Ribosome-binding factor A is a bacterial protein that helps the small ribosomal subunit mature, and our target is the version from the Parcubacteria group.

Target sequence: MATLRRIERINQLVREEVTKIIDRELEFPDGTLVTITRVAASLDALHANVYFSALGMTAEDALAELEKNIYHIQQMVNRRLRMRPVPKIRFAPDVEEENRERVERSLAAAKREDEGKL

The site spans a charged helical face, including R15, E16, K20, D23 and R24, and neighboring strands that carry L33, T35, S53 and L55. A loop with D30, G31 and T32 runs along one edge.

We start from this helical minibinder: DSESLAEKVVEAIERITEENFAGSEDDDKREFIERFAKRVERFLRYNNENGRFNPELAIAAIRAFFRHIRDYNDIDPKEARYLLKLLVDFRRKR

Co-folded model of the target and the binder:
Amino acid sequence: MATLRRIERINQLVREEVTKIIDRELEFPDGTLVTITRVAASLDALHANVYFSALGMTAEDALAELEKNIYHIQQMVNRRLRMRPVPKIRFAPDVEEENRERVERSLAAAKREDEGKL
Amino acid sequence: DSESLAEKVVEAIERITEENFAGSEDDDKREFIERFAKRVERFLRYNNENGRFNPELAIAAIRAFFRHIRDYNDIDPKEARYLLKLLVDFRRKR
């Protein structure tokens, strides 16, 4: 319980700081939106998976841009977080969020095109 | 049309941000939410101006916006329903 609460706090802090760093330091193409959706730190806090979602570009292209900057982002995370050790971050697409959005769009479209309720 | 919907969504995001976060004592939290709201607004406006705005894109952007602000505060359910109603009404094709 106490360890899980600590990891949840780490997840929140990492998500907030990485989001700020990306917003200030990276440029994505116009008409795109890349957001950090969740963070999953390991129980020993040595590593953290940072999940993202991309609109207006493929997840692969967004991942490539994030990874191109990973060393810089990690250095800024190291300076901003007051904890020690600071987790080593790794980016990954949030496939669960992408699946949820796809299903939701399909269901909304089907329900809205409902013929019997006109 | 899509031009009108995009502006209504942007205005709603601005209003929700102001109403829920402008008075926040946590300056970092307020700045974070305001910057994110502006990124979503620019995304919506850019795609609208370039003919790529559609209801599905707007829904995805709104979900991203609400996901971010829910970590900090619960949103008044009436505001969330208003935004969803705008999108539902726009997506009905006749």

Each candidate edits the baseline, meaning the best design so far, and is compared with it. All the structures and outcomes here reflect how a prediction model sees the interface, and none comes from the lab.

## Candidate 1

The edits are D28L+N47E+R63H+R94K. Binder N47 hydrogen-bonds to the backbone of target G31, and R63, on helix 3, forms salt bridges with target E97, E101 and E104. The other two have no steady contact.

Should the binder carry this set, its predicted affinity falls sharply. The model cannot place it reliably. Losing arginine beside an acidic patch could hurt, but no edit is isolated.

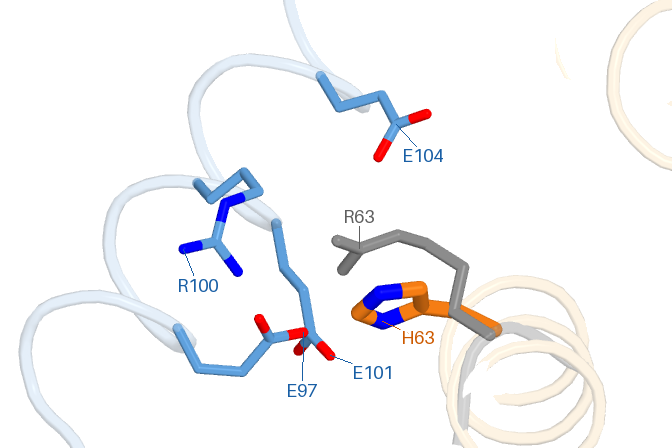
R63H laid onto the earlier pose near target E97, R100, E101 and E104, with the old side chain gray, the new one orange and target residues blue. Here and below, any dashes link polar atoms that lie close in one sampled model; the text follows the consensus of the predictions, so the two can differ.

## Candidate 2

Next is R39Q+A60V+A64F+R92K. On helix 2, binder R39 pairs with target D23, leans on L33 and hydrogen-bonds to the V34 backbone. On helix 3, A60 rests against target L55 and A64 grazes L33 and T35. Binder R92 has no steady partner.

The model suggests that these edits leave affinity far lower, with no dependable bound arrangement. A lost charge and crowding at the two alanine positions are both plausible causes.

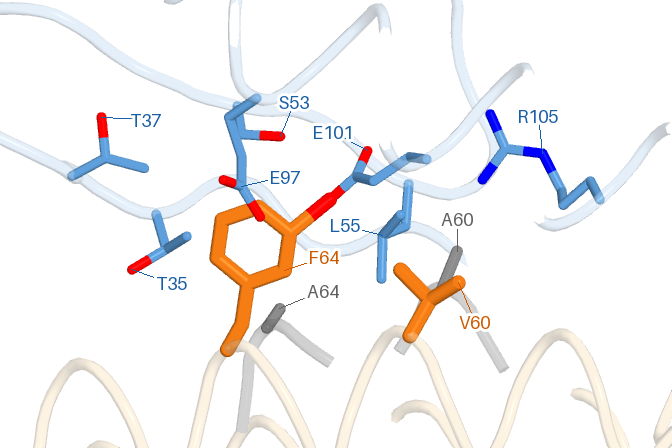
A64F and A60V near target T35, T37, S53 and L55.

## Candidate 3

F32E+F43S replaces two aromatics on helix 2. Binder F32 lies against target T19 and K20, while F43 covers target G31, T32, L33 and L55.

The predicted effect on the binder's hold is a drastic loosening, and no convincing complex emerges. Stripping away so much nonpolar surface is the likely problem, though the two edits can't be separated.

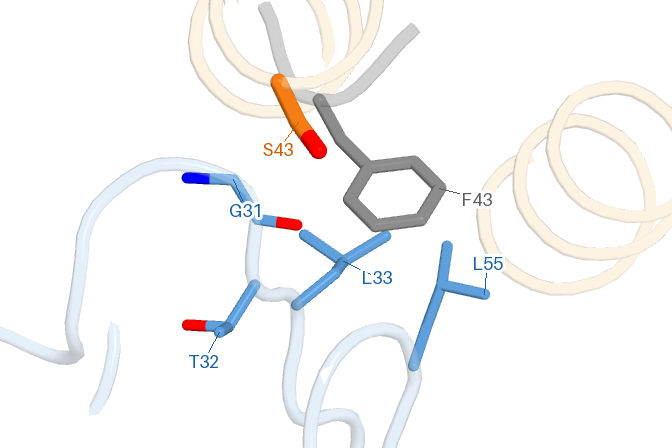
F43S beside target G31, T32, L33 and L55.

## Candidate 4

In R35A+R91I, binder R35 starts out salt-bridged to target D23 but close to the like-charged R24. Binder R91 only brushes target R105, A108 and A109.

Assuming the binder acquires both edits, the complex is expected to be about as stable as before. Neither new residue keeps a steady contact, while binder F32 reaches target E16 and Y72 reaches Q12. Losing an attraction and a repulsion together may roughly cancel.

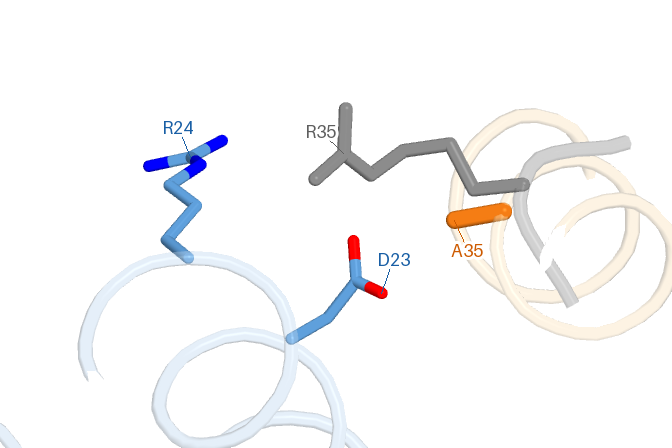
R35A near target D23 and R24.

## Candidate 5

Y72F removes a hydroxyl from a helix 3 residue that just skims target E16.

With this modification, predicted affinity holds roughly steady. The phenylalanine settles against target E16, and binder R63 loses its salt bridge to target E101. The hydroxyl seems to matter little, and the starting design remains the baseline.

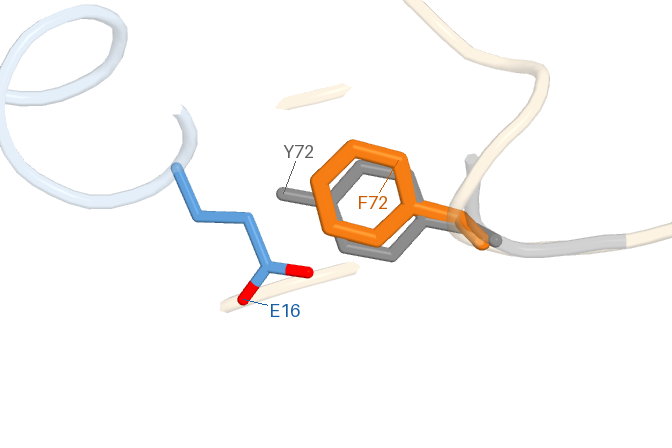
Y72F beside target E16, with the old binder laid onto the new pose.

## Candidate 6

V40Y puts a large ring on helix 2, where the valine makes only slight contact with target L33.

Here's what it does in the model: it lowers affinity steeply, and the binder finds no reliable placement. This edit stands alone, and the likely explanation is that the space beside the target's strand is too small for tyrosine.

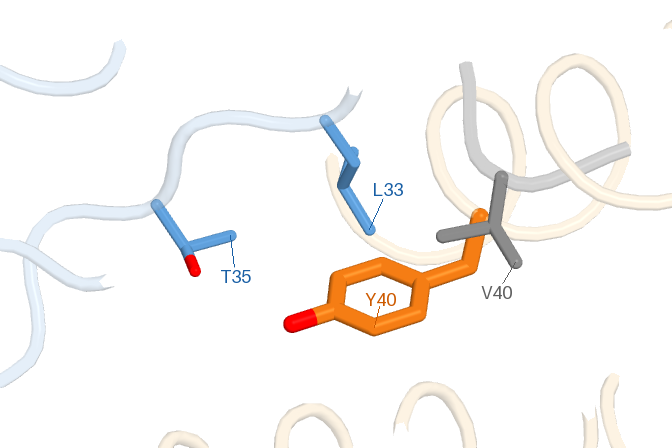
V40Y near target L33 and T35.

## Candidate 7

D1S+D71F replaces two aspartates. Binder D1 has no steady target contact, and D71, on helix 3, forms a salt bridge with target R15.

Should the binder carry this pair, its predicted affinity rises. F71 lies across target Q12, R15 and E16, S1 stays out of the interface, and binder R63 loses its bridge to target E101. Long polar side chains have carbon-rich stems, and covering them with a ring may be worth more than an exposed salt bridge. F71 is the likelier contributor, and both edits enter the baseline.

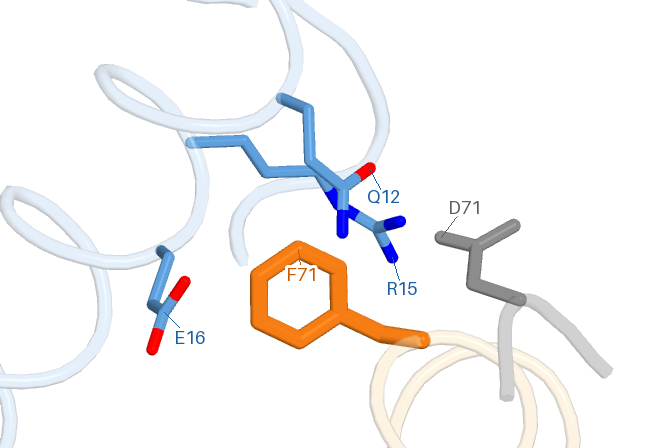
D71F against target Q12, R15 and E16.

## Candidate 8

R39K swaps one positive side chain for another at the binder position that touches target D23, L33 and the V34 backbone.

The model suggests that this leaves affinity about where it was. Lysine gives up L33 and V34 but keeps the D23 salt bridge, also resting against that residue and hydrogen-bonding to its backbone. Charge may matter more here than arginine's shape. The baseline keeps R39.

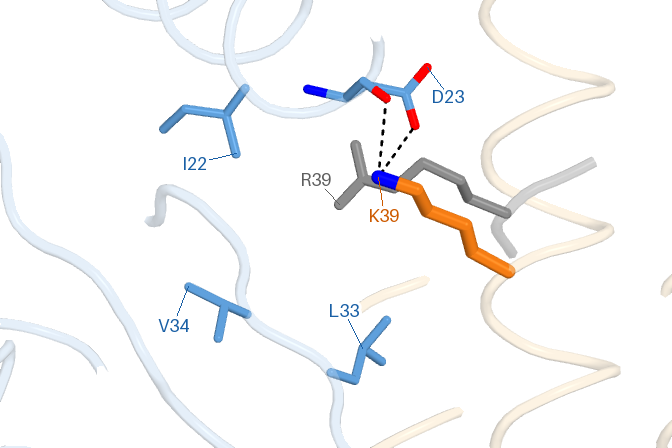
R39K with target I22, D23, L33 and V34.

## Candidate 9

The edits are F32Y+F43L. In this baseline, binder F32 touches target T19, K20 and D23, and F43 still covers target G31, T32, L33 and L55.

The modelled hold on the target becomes looser. L43 keeps the same partners, but Y32 loses K20. Binder N47 and R67 let go of target G31 and T37 respectively, while binder R35 and L57 gain contact with target D23 and L55. Leucine may fill its patch less well, or the added hydroxyl may fit poorly.

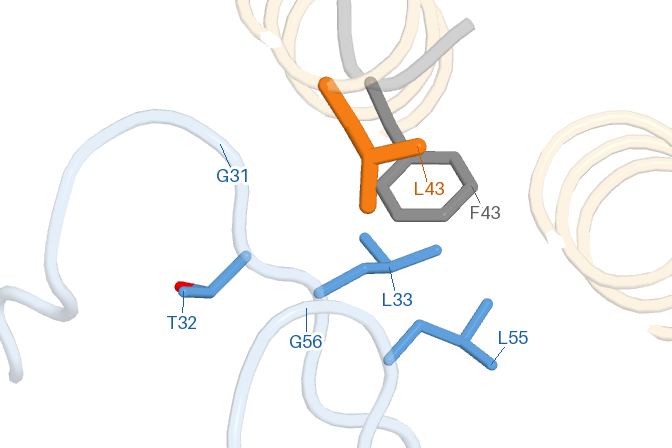
F43L beside target G31, T32, L33, L55 and G56.

## Candidate 10

F32N+A64L shrinks the binder residue lying on target T19, K20 and D23, and enlarges the one grazing target L33 and T35.

Assuming the binder acquires both, the complex is predicted to be about as stable as before. N32 retains only K20, while L64 reaches target T35, S53 and L55. Binder R67 gains a hydrogen bond to the target's T37 backbone and a salt bridge to D94, and R35 loses its bridge to target D23. Gains on the strands may offset losses on the helix. Neither edit is kept.

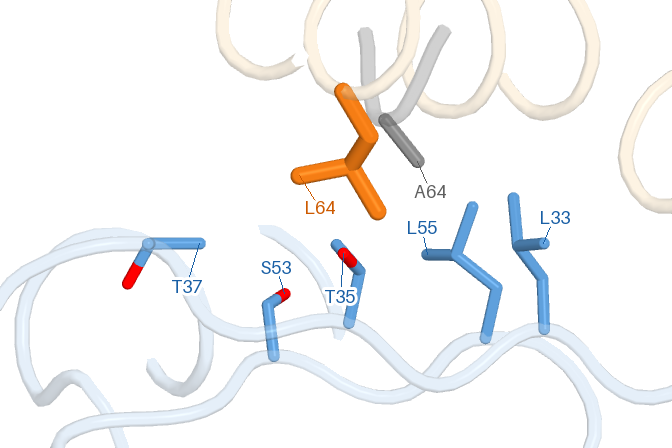
A64L among target L33, T35, T37, S53 and L55.

## Candidate 11

R39Q+R67A removes two arginines. Binder R39 engages target D23, L33 and V34. Binder R67 rests on target T37 and pairs with E97, though it sits near the positive R15.

Modified this way, the binder falls in predicted affinity. It shifts position, Q39 keeps just a hydrogen bond to target D23, A67 hardly reaches target R15, and F32 leaves target K20. The lost salt bridges are a reasonable explanation, though either edit could be responsible.

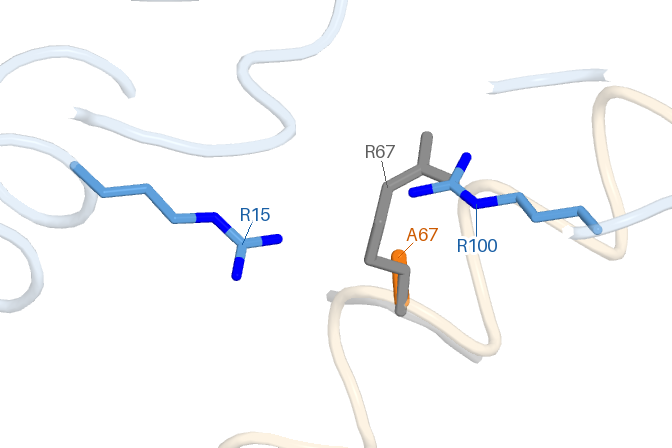
R67A near target R15 and R100, with the old binder laid onto the new pose.

## Candidate 12

R35K+R39P changes both binder arginines that pair with target D23. R35 also hydrogen-bonds to that residue's backbone, and R39 reaches target L33 and V34.

Here's what the pair is computed to do: cut affinity severely, leaving no trustworthy pose. Proline is the stronger suspect, since it removes a charge and cannot donate the backbone hydrogen bond that helix 2 needs.

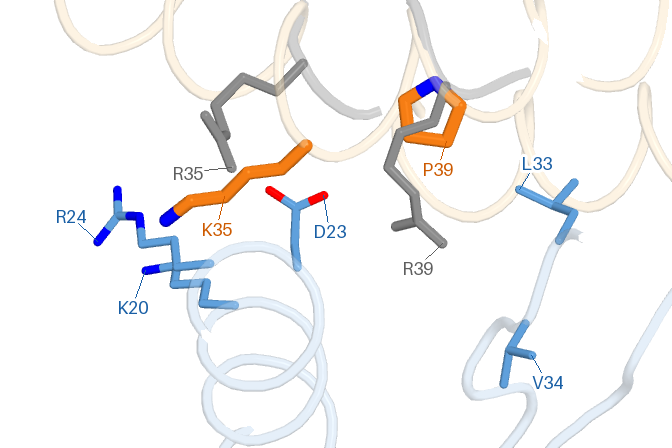
R35K and R39P laid onto the earlier pose near target K20, D23, R24, L33 and V34.

## Candidate 13

Now comes A12S+K29R+A64D+H68T. Binder A12 and K29 have no steady target contacts. A64 lightly touches target L33 and T35, and H68 does the same with target R15 and T19.

Should the binder carry these edits, its affinity is expected to rise. The pose shifts, and D64 sits against target T35 and hydrogen-bonds to S53, despite the nearby negative E97. T68 skims target R15 and T35, S12 and R29 make no steady contact, and binder F36 leaves target T35. The new hydrogen bond may help, but credit belongs to the group, which joins the baseline.

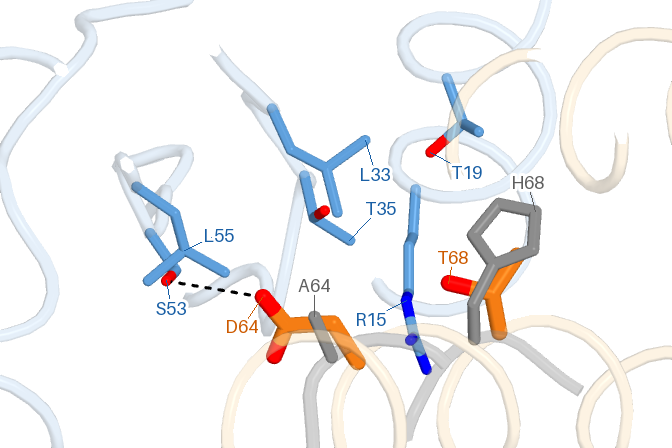
A64D and H68T near target R15, T19, L33, T35, S53 and L55.

## Candidate 14

N47H edits a helix 2 residue that, in the current baseline, no longer has a steady target contact.

The model suggests that it leaves affinity higher than before. H47 restores the hydrogen bond to the target's G31 backbone, perhaps because histidine reaches farther than asparagine. Binder F36 returns to target T35, and R29 pairs with target E16, although binder D26 also approaches that acid. Binder R35 loses its hydrogen bond to the target's D23 backbone. N47H is carried forward.

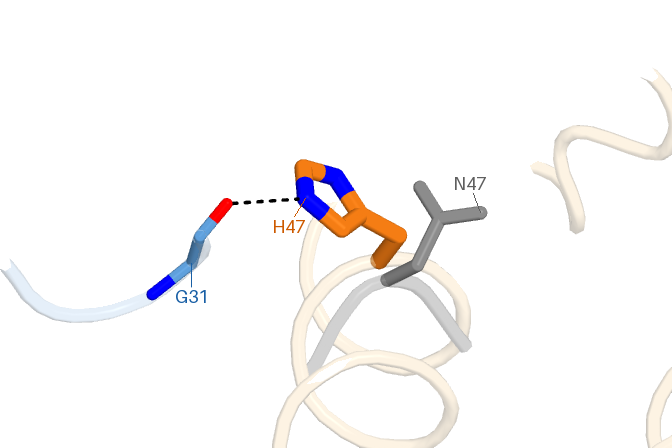
N47H beside target G31, with the old binder laid onto the new pose.

## Candidate 15

In F32Y+A61P, binder F32 begins against target T19 and D23, and A61, within helix 3, just grazes target L33 and L55.

The predicted hold is far looser. Y32 keeps only T19, P61 rests on target L55, and binder F71 and D26 both move away from target E16. Proline may distort the helix, but tyrosine could contribute too, since both candidates containing it lose ground.

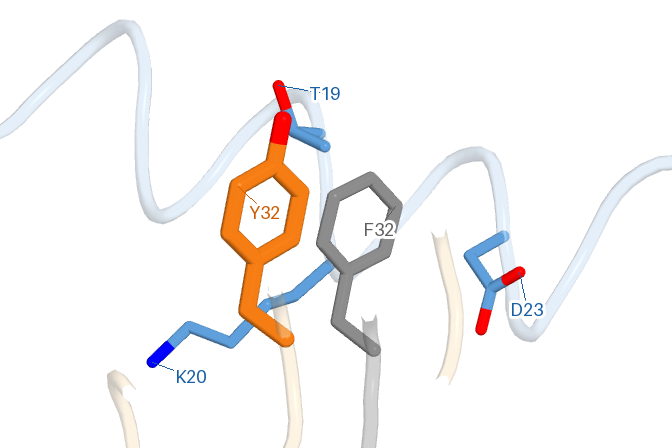
F32Y near target T19, K20 and D23.

## Candidate 16

The edits are R35H+R92H. Binder R35 pairs with target D23 while sitting near R24, and R92 has no steady partner.

Assuming the binder acquires both, the modelled complex is less stable. H35 only brushes target D23, and H92 makes no steady contact. Binder R39 gains contact with target L33, and D26 moves away from target E16. The lost salt bridge is a tempting explanation, but an earlier baseline tolerated R35A, so the contacts don't settle it.

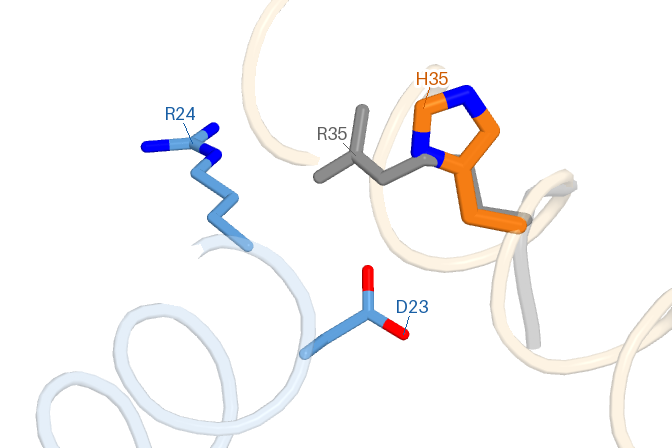
R35H near target D23 and R24.

## What this target wants

The best design is candidate 14, which carries D1S+A12S+K29R+N47H+A64D+H68T+D71F. Its modelled interface is confident, and it is predicted to bind far better than the start.

Final sequence: SSESLAEKVVESIERITEENFAGSEDDDRREFIERFAKRVERFLRYHNENGRFNPELAIAAIRDFFRTIRFYNDIDPKEARYLLKLLVDFRRKR

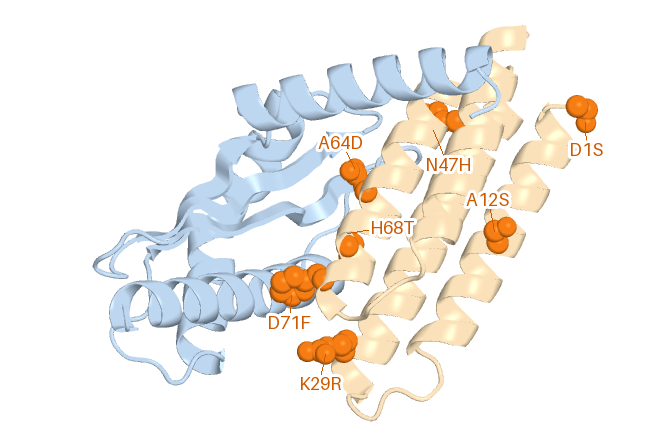
The final complex, with the target pale blue, the binder pale orange and side chains that differ from the start as orange spheres.

The predictions favor an aromatic residue at binder position 71, lying across target Q12, R15 and E16, and keeping F43 over the patch formed by target G31, T32, L33 and L55. Phenylalanine also suits binder position 32, against target T19 and D23, though asparagine is tolerated alongside A64L.

Among polar contacts, they favor a positive charge at binder position 39 facing target D23, with arginine and lysine about equal. Histidine at 47 reaches the target's G31 backbone, the clearest gain from a single edit. Aspartate at 64, bonded to target S53, and arginine at 67, against target T37 and D94, also fit, though neither is tested alone.

The predictions argue against a bulky ring at binder position 40 and, less directly, against proline within the contacting helices, tyrosine at 32, and removing both phenylalanines at 32 and 43 or both arginines at 39 and 67.